# Point mutations in a helical minibinder against an Aspergillus protein

The site posed a problem of mixed chemistry. Its helices placed nonpolar side chains, which are readily buried, among charged and hydroxyl groups, which give up water at a cost unless they find a partner. The target was a fungal N-terminal domain-containing protein from Aspergillus, possibly a single domain of it, and the binder was a 74-residue minibinder. All structures and binding outcomes described here came from computation rather than measurement.

Target sequence: MSGIEIVGVVAAALQIAELGSRVSVKLCTLCHRTRHADTILSGLSKEVALTCNVMRQLGASLKEDKDAHLYSAEACSTAETVLDECQKVFDEINKIIDVSTRSTFRRVALVLAEARRDSSLTVLRSNLEKMKSTMLLMLNVIIYAGQLRK

Starting binder sequence: GKKEKKEKREKAIKLKKQNEKIVERLESQLEELRKLSSSGGSDVIKENMKAIEDLLPLVKNRIKMLDKAIKELS

Modelled complex:
Amino acid sequence: MSGIEIVGVVAAALQIAELGSRVSVKLCTLCHRTRHADTILSGLSKEVALTCNVMRQLGASLKEDKDAHLYSAEACSTAETVLDECQKVFDEINKIIDVSTRSTFRRVALVLAEARRDSSLTVLRSNLEKMKSTMLLMLNVIIYAGQLRK
Amino acid sequence: GKKEKKEKREKAIKLKKQNEKIVERLESQLEELRKLSSSGGSDVIKENMKAIEDLLPLVKNRIKMLDKAIKELS
Repeated sequence: MSGIEIVGVVAAALQIAELGSRVSVKLCTLCHRTRHADTILSGLSKEVALTCNVMRQLGASLKEDKDAHLYSAEACSTAETVLDECQKVFDEINKIIDVSTRSTFRRVALVLAEARRDSSLTVLRSNLEKMKSTMLLMLNVIIYAGQLRK
Repeated sequence: GKKEKKEKREKAIKLKKQNEKIVERLESQLEELRKLSSSGGSDVIKENMKAIEDLLPLVKNRIKMLDKAIKELS
């Protein structure tokens, strides 16, 4: 029963939310530079932002107080697993779009065309949607448990 | 003991430094978004700025909590 501490979950949630924020800003900048919103690219940007907002809410809702031991070790372990998977997805998006802001429009277009051909961005967006849904369920459970502790 | 207290203090210092880097990155992201906004604002830019502005207080509060813990362990 080696514990997953709530401190670790809060730390991971905030750290990975910042990573996702960087990815979302890069996507936003890319959309701005091309002057035409790509539906796939803008949809991915929105999904990253929504996922980061759920991570922020998770980090804000978990209490690091004397009652922290009342959070299930299994719930904390599940939260860390989902957060780690989100980090992997953010890292993969970053690799696909890791184009210097000084790079030419042609290089950006080539990277996006290859990613569209492979369906990589669609799969990554779908994975984020699943992880976000899981975190929302956990957040609802945490909020409900907090109301019962009153 | 003394060895356990020193280890906890070193962990807290490391975590504080990590959170300070997070604040720096978030502030840099806000500056980048402000530059984009001056050349043509959009709802996506505003949404990203709001998300960062909501996240910053949470990270800054953790730095304050870690500062307190470090002092208590000194």

Each mutant was compared with the parent sequence, meaning the best design up to that point.

## Mutant 1: L58E

L58E was predicted to be severely damaging and was dropped. On the binder's second helix, L58 had rested against target L14, R56 and A60, whereas the mutant could not be placed reliably. A carboxylate was probably ill suited to this largely nonpolar patch, despite the nearby arginine.

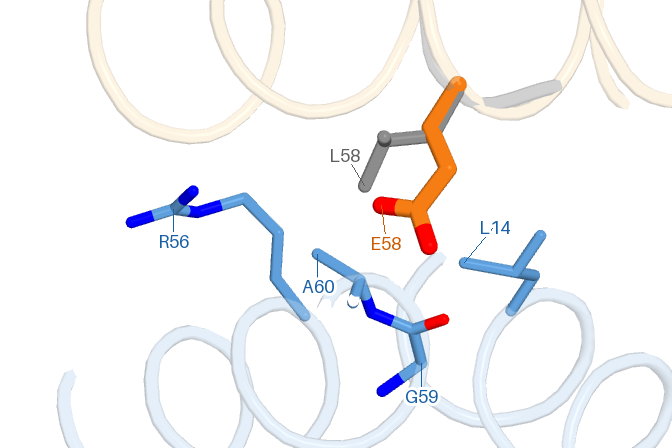
L58E laid onto the parent's pose near target L14, R56 and A60, with the old side chain gray, the new one orange and target residues blue. Here and below, any dashes link polar atoms that lie close in one sampled model; the text goes by what most predictions agree on, which may be fewer bonds.

## Mutant 2: L58M

With L58M, computed binding went down sharply, and leucine stayed. Methionine preserved the nonpolar character, yet no dependable complex emerged. Both failures at this position suggested that leucine's branched shape mattered as well as its hydrophobicity.

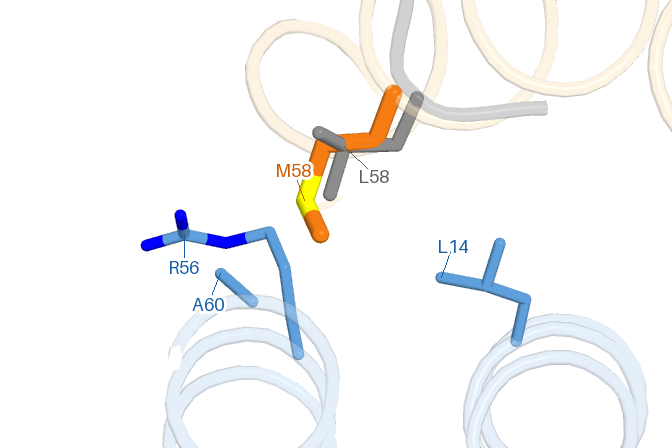
L58M beside target L14, R56 and A60.

## Mutant 3: I22N

I22N scored far below the parent sequence and was discarded. I22, on the first helix, had lain against target Q15 and E18; with asparagine, the binding mode was uncertain. Although both target residues are polar, their methylene groups may have favored a nonpolar neighbor.

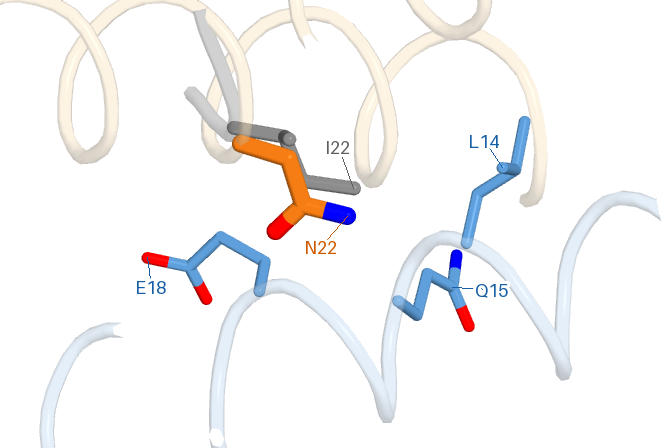
I22N near target L14, Q15 and E18.

## Mutant 4: R62P

The modelled interface deteriorated greatly with R62P, which was rejected. Binder R62 had touched target V10 and L14 and formed a salt bridge with target E64. The mutant gave no trustworthy pose, plausibly because proline removed that reach and disturbed the second helix.

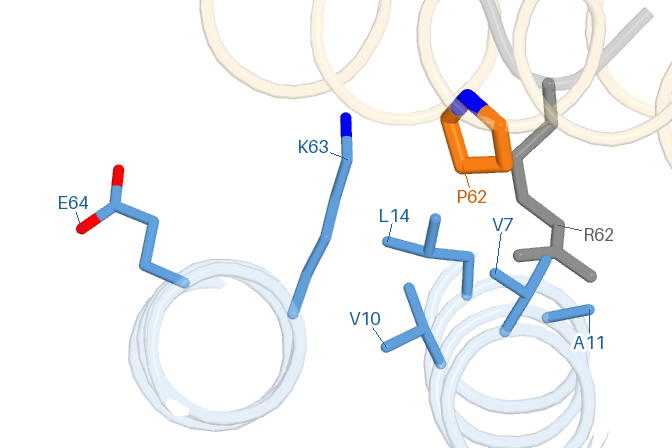
R62P with target V10, L14 and E64 among the surrounding residues.

## Mutant 5: R25Y

R25Y lowered computed binding steeply and was not kept. On the first helix, R25 had paired with target E18 while lying against the like-charged target R22. Tyrosine left the pose unresolved, suggesting that the salt bridge was worth more than relief from that repulsion.

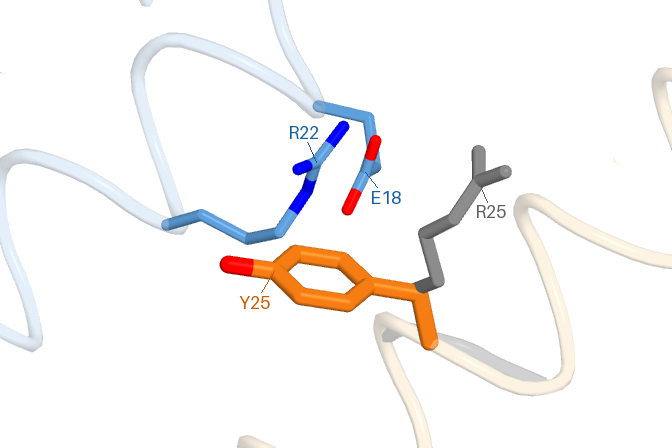
R25Y laid onto the parent's pose beside target E18 and R22.

## Mutant 6: L33W

L33W was predicted to be highly damaging, so leucine remained. This first-helix residue had packed against target V25, and no credible arrangement was found with tryptophan. The indole ring may have been too large for the space between the helices.

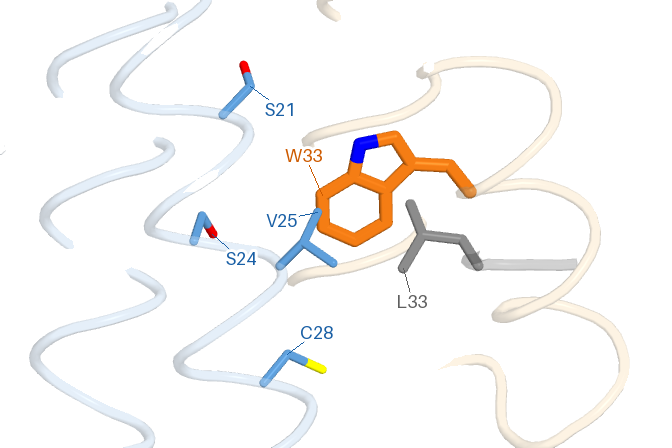
L33W near target S21, S24, V25 and C28.

## Mutant 7: N48Y

N48Y scored well below the parent sequence and was set aside. N48, on the second helix, had hydrogen-bonded to target S24. The mutant had no reliable pose, perhaps because a long aromatic side chain fitted poorly where a compact amide had sat.

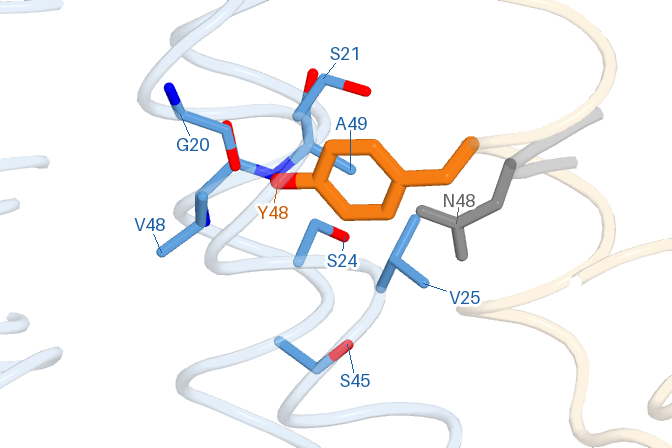
N48Y laid onto the parent's pose near target S24, S45 and A49.

## Mutant 8: S39E

The modelled interface improved with S39E, and this mutant became the parent sequence. At the end of the binder's first helix, serine and glutamate both hydrogen-bonded to target H32. A longer, charged acceptor may have suited the histidine better, although the contacts alone did not explain the gain.

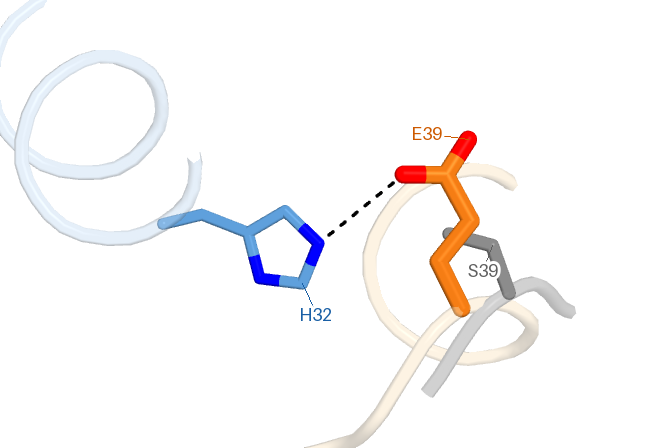
S39E beside target H32.

## Mutant 9: N48H

N48H sent computed binding far down and was not adopted. The binder's asparagine had both touched and hydrogen-bonded to target S24, while histidine yielded no convincing complex. The ring can also form hydrogen bonds, but its greater bulk may have been hard to accommodate in this parent.

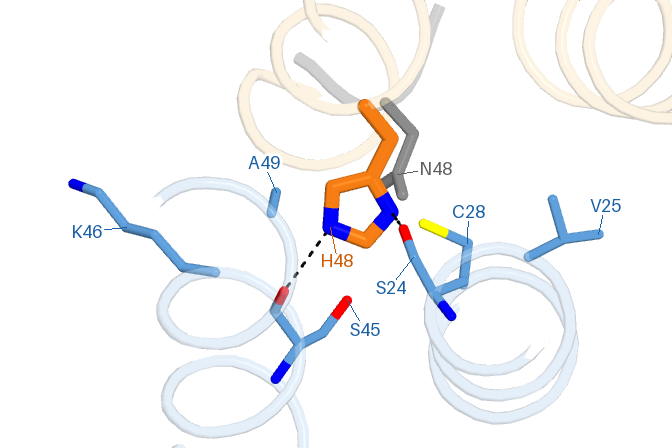
N48H near target S24, C28 and S45.

## Mutant 10: Q29L

Q29L was predicted to be tolerated, with no clear gain, so glutamine stayed. On the first helix, leucine gave up hydrogen bonds to target E18 and S21 but still packed against target S21, R22 and V25. Binder I52 gained contact with target S21, and binder R25 lost contact with target R22. Packing apparently could stand in for the hydrogen bonds.

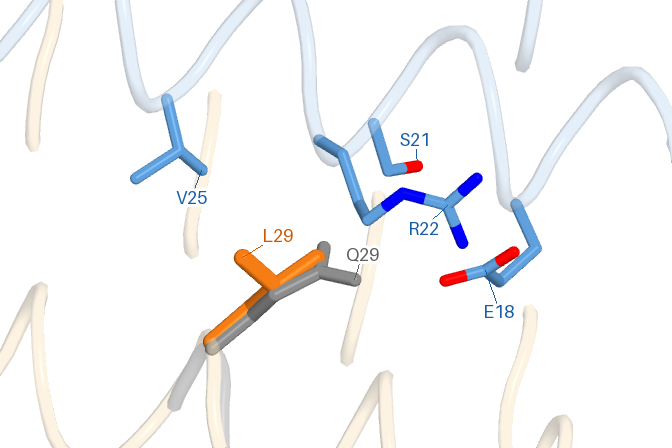
Q29L among target E18, S21, R22 and V25.

## Mutant 11: I45V

I45V scored far below the parent sequence and was abandoned. On the second helix, I45 had rested on target C28. Removing just one methylene left the pose uncertain, which suggested that the contact needed isoleucine's full reach.

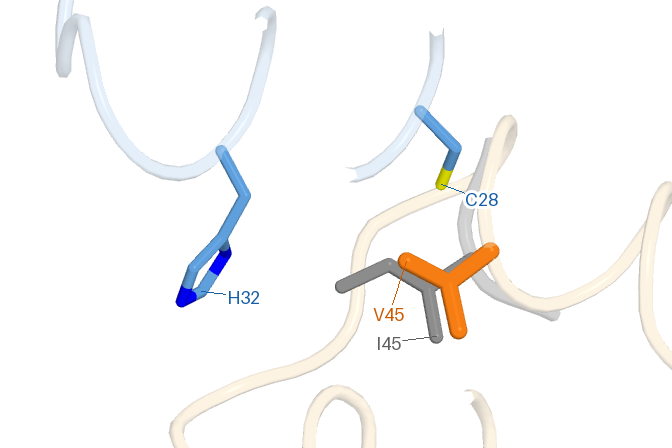
I45V near target C28 and H32.

## Mutant 12: R62F

R62F was predicted to be advantageous and joined S39E in the parent sequence. Phenylalanine gave up the salt bridge with target E64, kept the contacts with target V10 and L14, and extended to target V7 and A11. Binder L15, V59 and M65 also gained contacts with target A11, L14 and K63, respectively. Covering this nonpolar patch with a ring probably outweighed the lost ion pair.

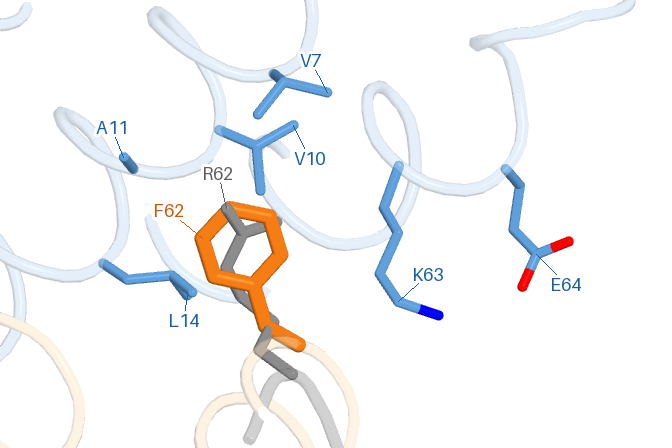
R62F with target V7, V10, A11, L14, K63 and E64.

## Mutant 13: E47F

Computed binding went up with E47F, which was carried forward alongside S39E/R62F. On the second helix, glutamate had only grazed target K46, whereas phenylalanine lay across target K46, A49 and L50. Binder D43 gained a salt bridge with that lysine, and binder V44 packed against it. The ring likely buried nonpolar surface that glutamate had left unused.

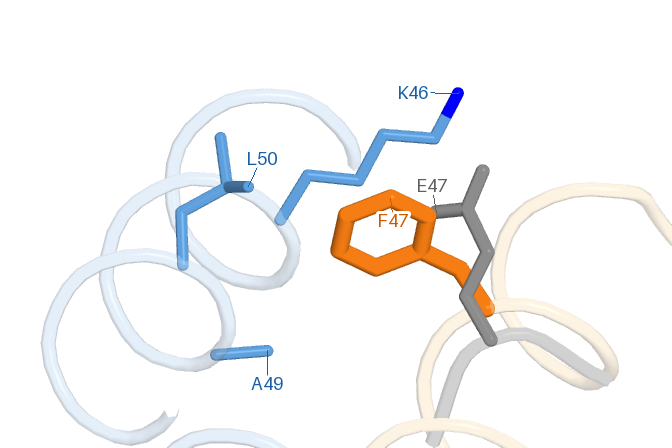
E47F beside target K46, A49 and L50.

## Mutant 14: N48H

In the S39E/E47F/R62F parent, N48H left the modelled interface about as good as before and was not retained. Histidine kept asparagine's hydrogen bonds to target S24 and S45 and added contact with target C28. Binder D43 lost its salt bridge, and binder V44 lost contact with target C28 and S42. The two phenylalanines acquired since the earlier test may have helped the complex absorb the mutation.

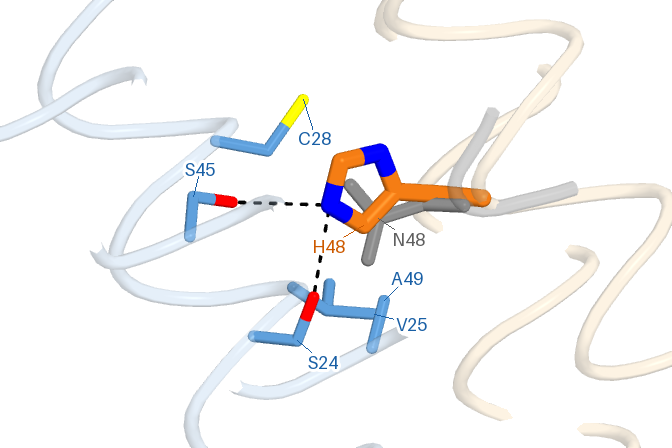
N48H among target S24, V25, C28, S45 and A49.

## Mutant 15: N48Y

N48Y scored far below the same parent and was again rejected. Tyrosine touched target S24, C28, S45 and A49 and hydrogen-bonded to target S45 and the K46 backbone, but lost the bond to S24. Binder D43 and V44 lost the same contacts as with histidine, so those losses did not explain the difference. Tyrosine's size or the missing S24 bond was a likelier cause.

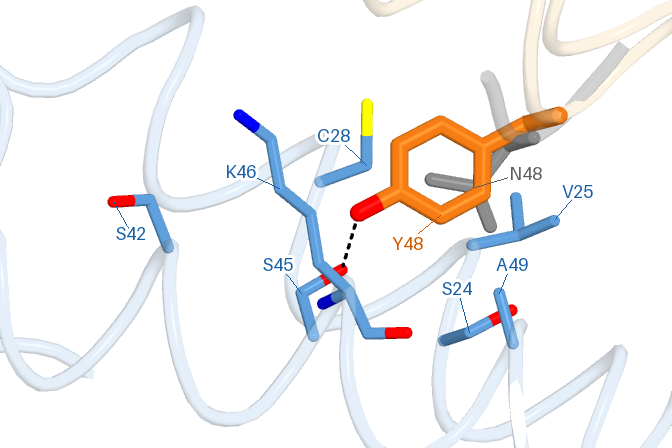
N48Y near target S24, C28, S45, K46 and A49.

## Mutant 16: Q29G

With Q29G the modelled interface deteriorated sharply, and glutamine was kept. Glycine made no persistent contact in place of those with target E18, S21 and R22. Binder D43 also lost its salt bridge, and binder V44 its contact with target S42. Since leucine had been tolerated, lost packing or a less stable helix seemed more important than lost hydrogen bonds.

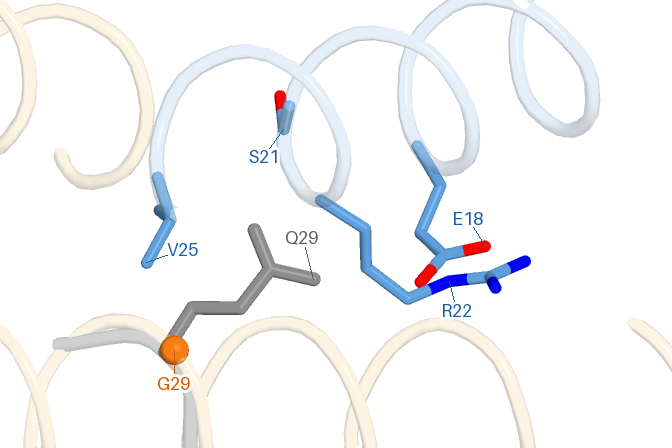
Q29G near target E18, S21, R22 and V25.

## Mutant 17: I52K

I52K was predicted to be very damaging and went no further. On the second helix, I52 had only brushed target S21 and V25, yet lysine left no dependable pose. The charge may have been buried without a partner, or may have disrupted packing between the binder's own helices.

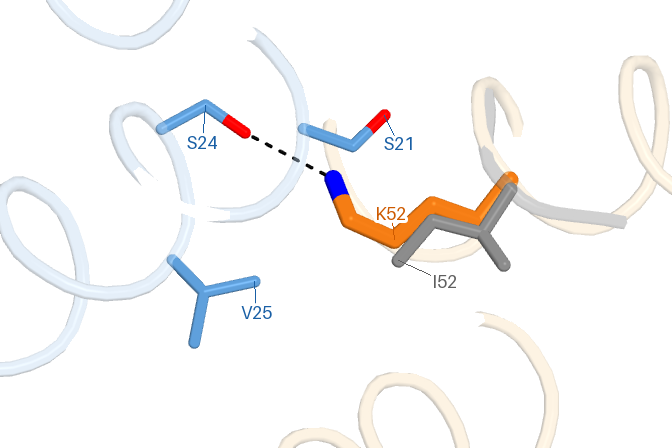
I52K near target S21, S24 and V25.

## Mutant 18: F62Q

Computed binding fell a long way with F62Q, so phenylalanine stayed. Glutamine still reached target L14 but lost target V7, V10 and A11. This supported the inference that binder position 62 benefited from broad nonpolar coverage.

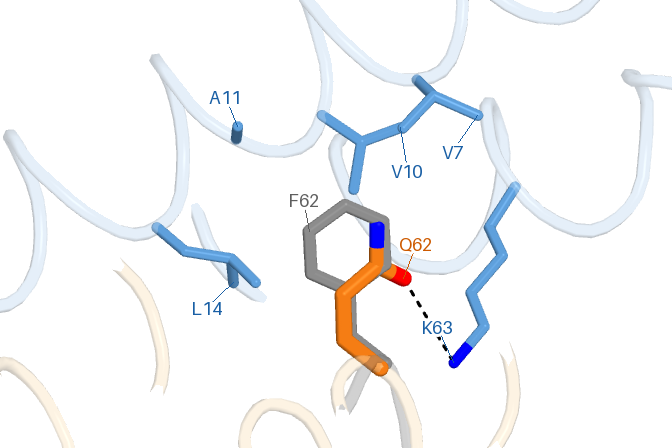
F62Q near target V7, V10, A11 and L14.

## Mutant 19: L26I

L26I scored far below the parent sequence and was not kept. Both residues packed against target E18 from the first helix, and binder E32, I52 and L55 even gained contacts with target V25, S21 and E18, respectively. The contacts therefore did not account for the drop. Isoleucine's branching close to the backbone may have fitted the helix less well.

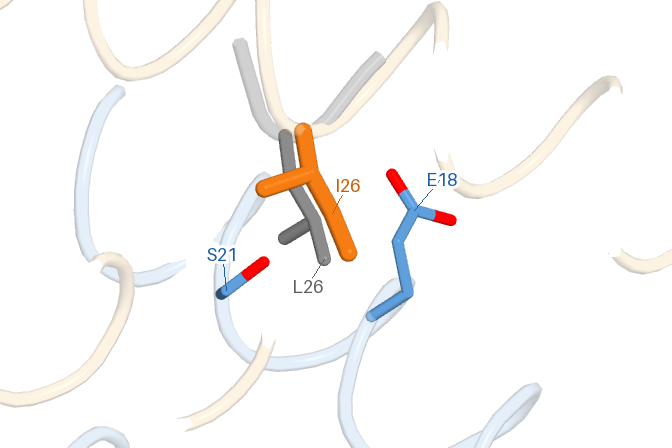
L26I beside target E18 and S21.

## Final design and requirements of the site

The best design was S39E/E47F/R62F. It scored far above the starting binder, and its interface was predicted with confidence.

Final binder sequence: GKKEKKEKREKAIKLKKQNEKIVERLESQLEELRKLSSEGGSDVIKFNMKAIEDLLPLVKNFIKMLDKAIKELS

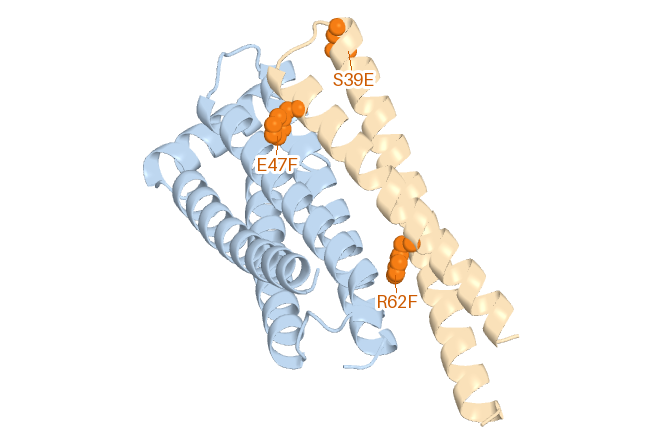
The final complex, with the target pale blue, the binder pale orange and the side chains of S39E/E47F/R62F as orange spheres.

The predictions favored aromatic rings on two nonpolar patches: binder F62 over target V7, V10, A11 and L14, and binder F47 over target K46, A49 and L50. They also favored closely fitting aliphatic residues, with binder L58 at target L14, R56 and A60, I22 and L26 at target E18, L33 at target V25, and I45 at target C28.

The preferred polar contacts joined binder R25 to target E18, binder E39 to target H32, and binder N48 to target S24 and S45. Histidine was tolerated at position 48 only once both phenylalanines were present. Position 29 appeared to need a side chain able to pack, whether glutamine or leucine.

The predictions argued against charge at binder positions 52 and 58, small polar residues at 22, bulky aromatics at 25, 33 and 48, glycine at 29, and proline or glutamine at 62. Even L58M, I45V and L26I were strongly disfavored, suggesting that this target selected for side-chain shape as well as hydrophobicity.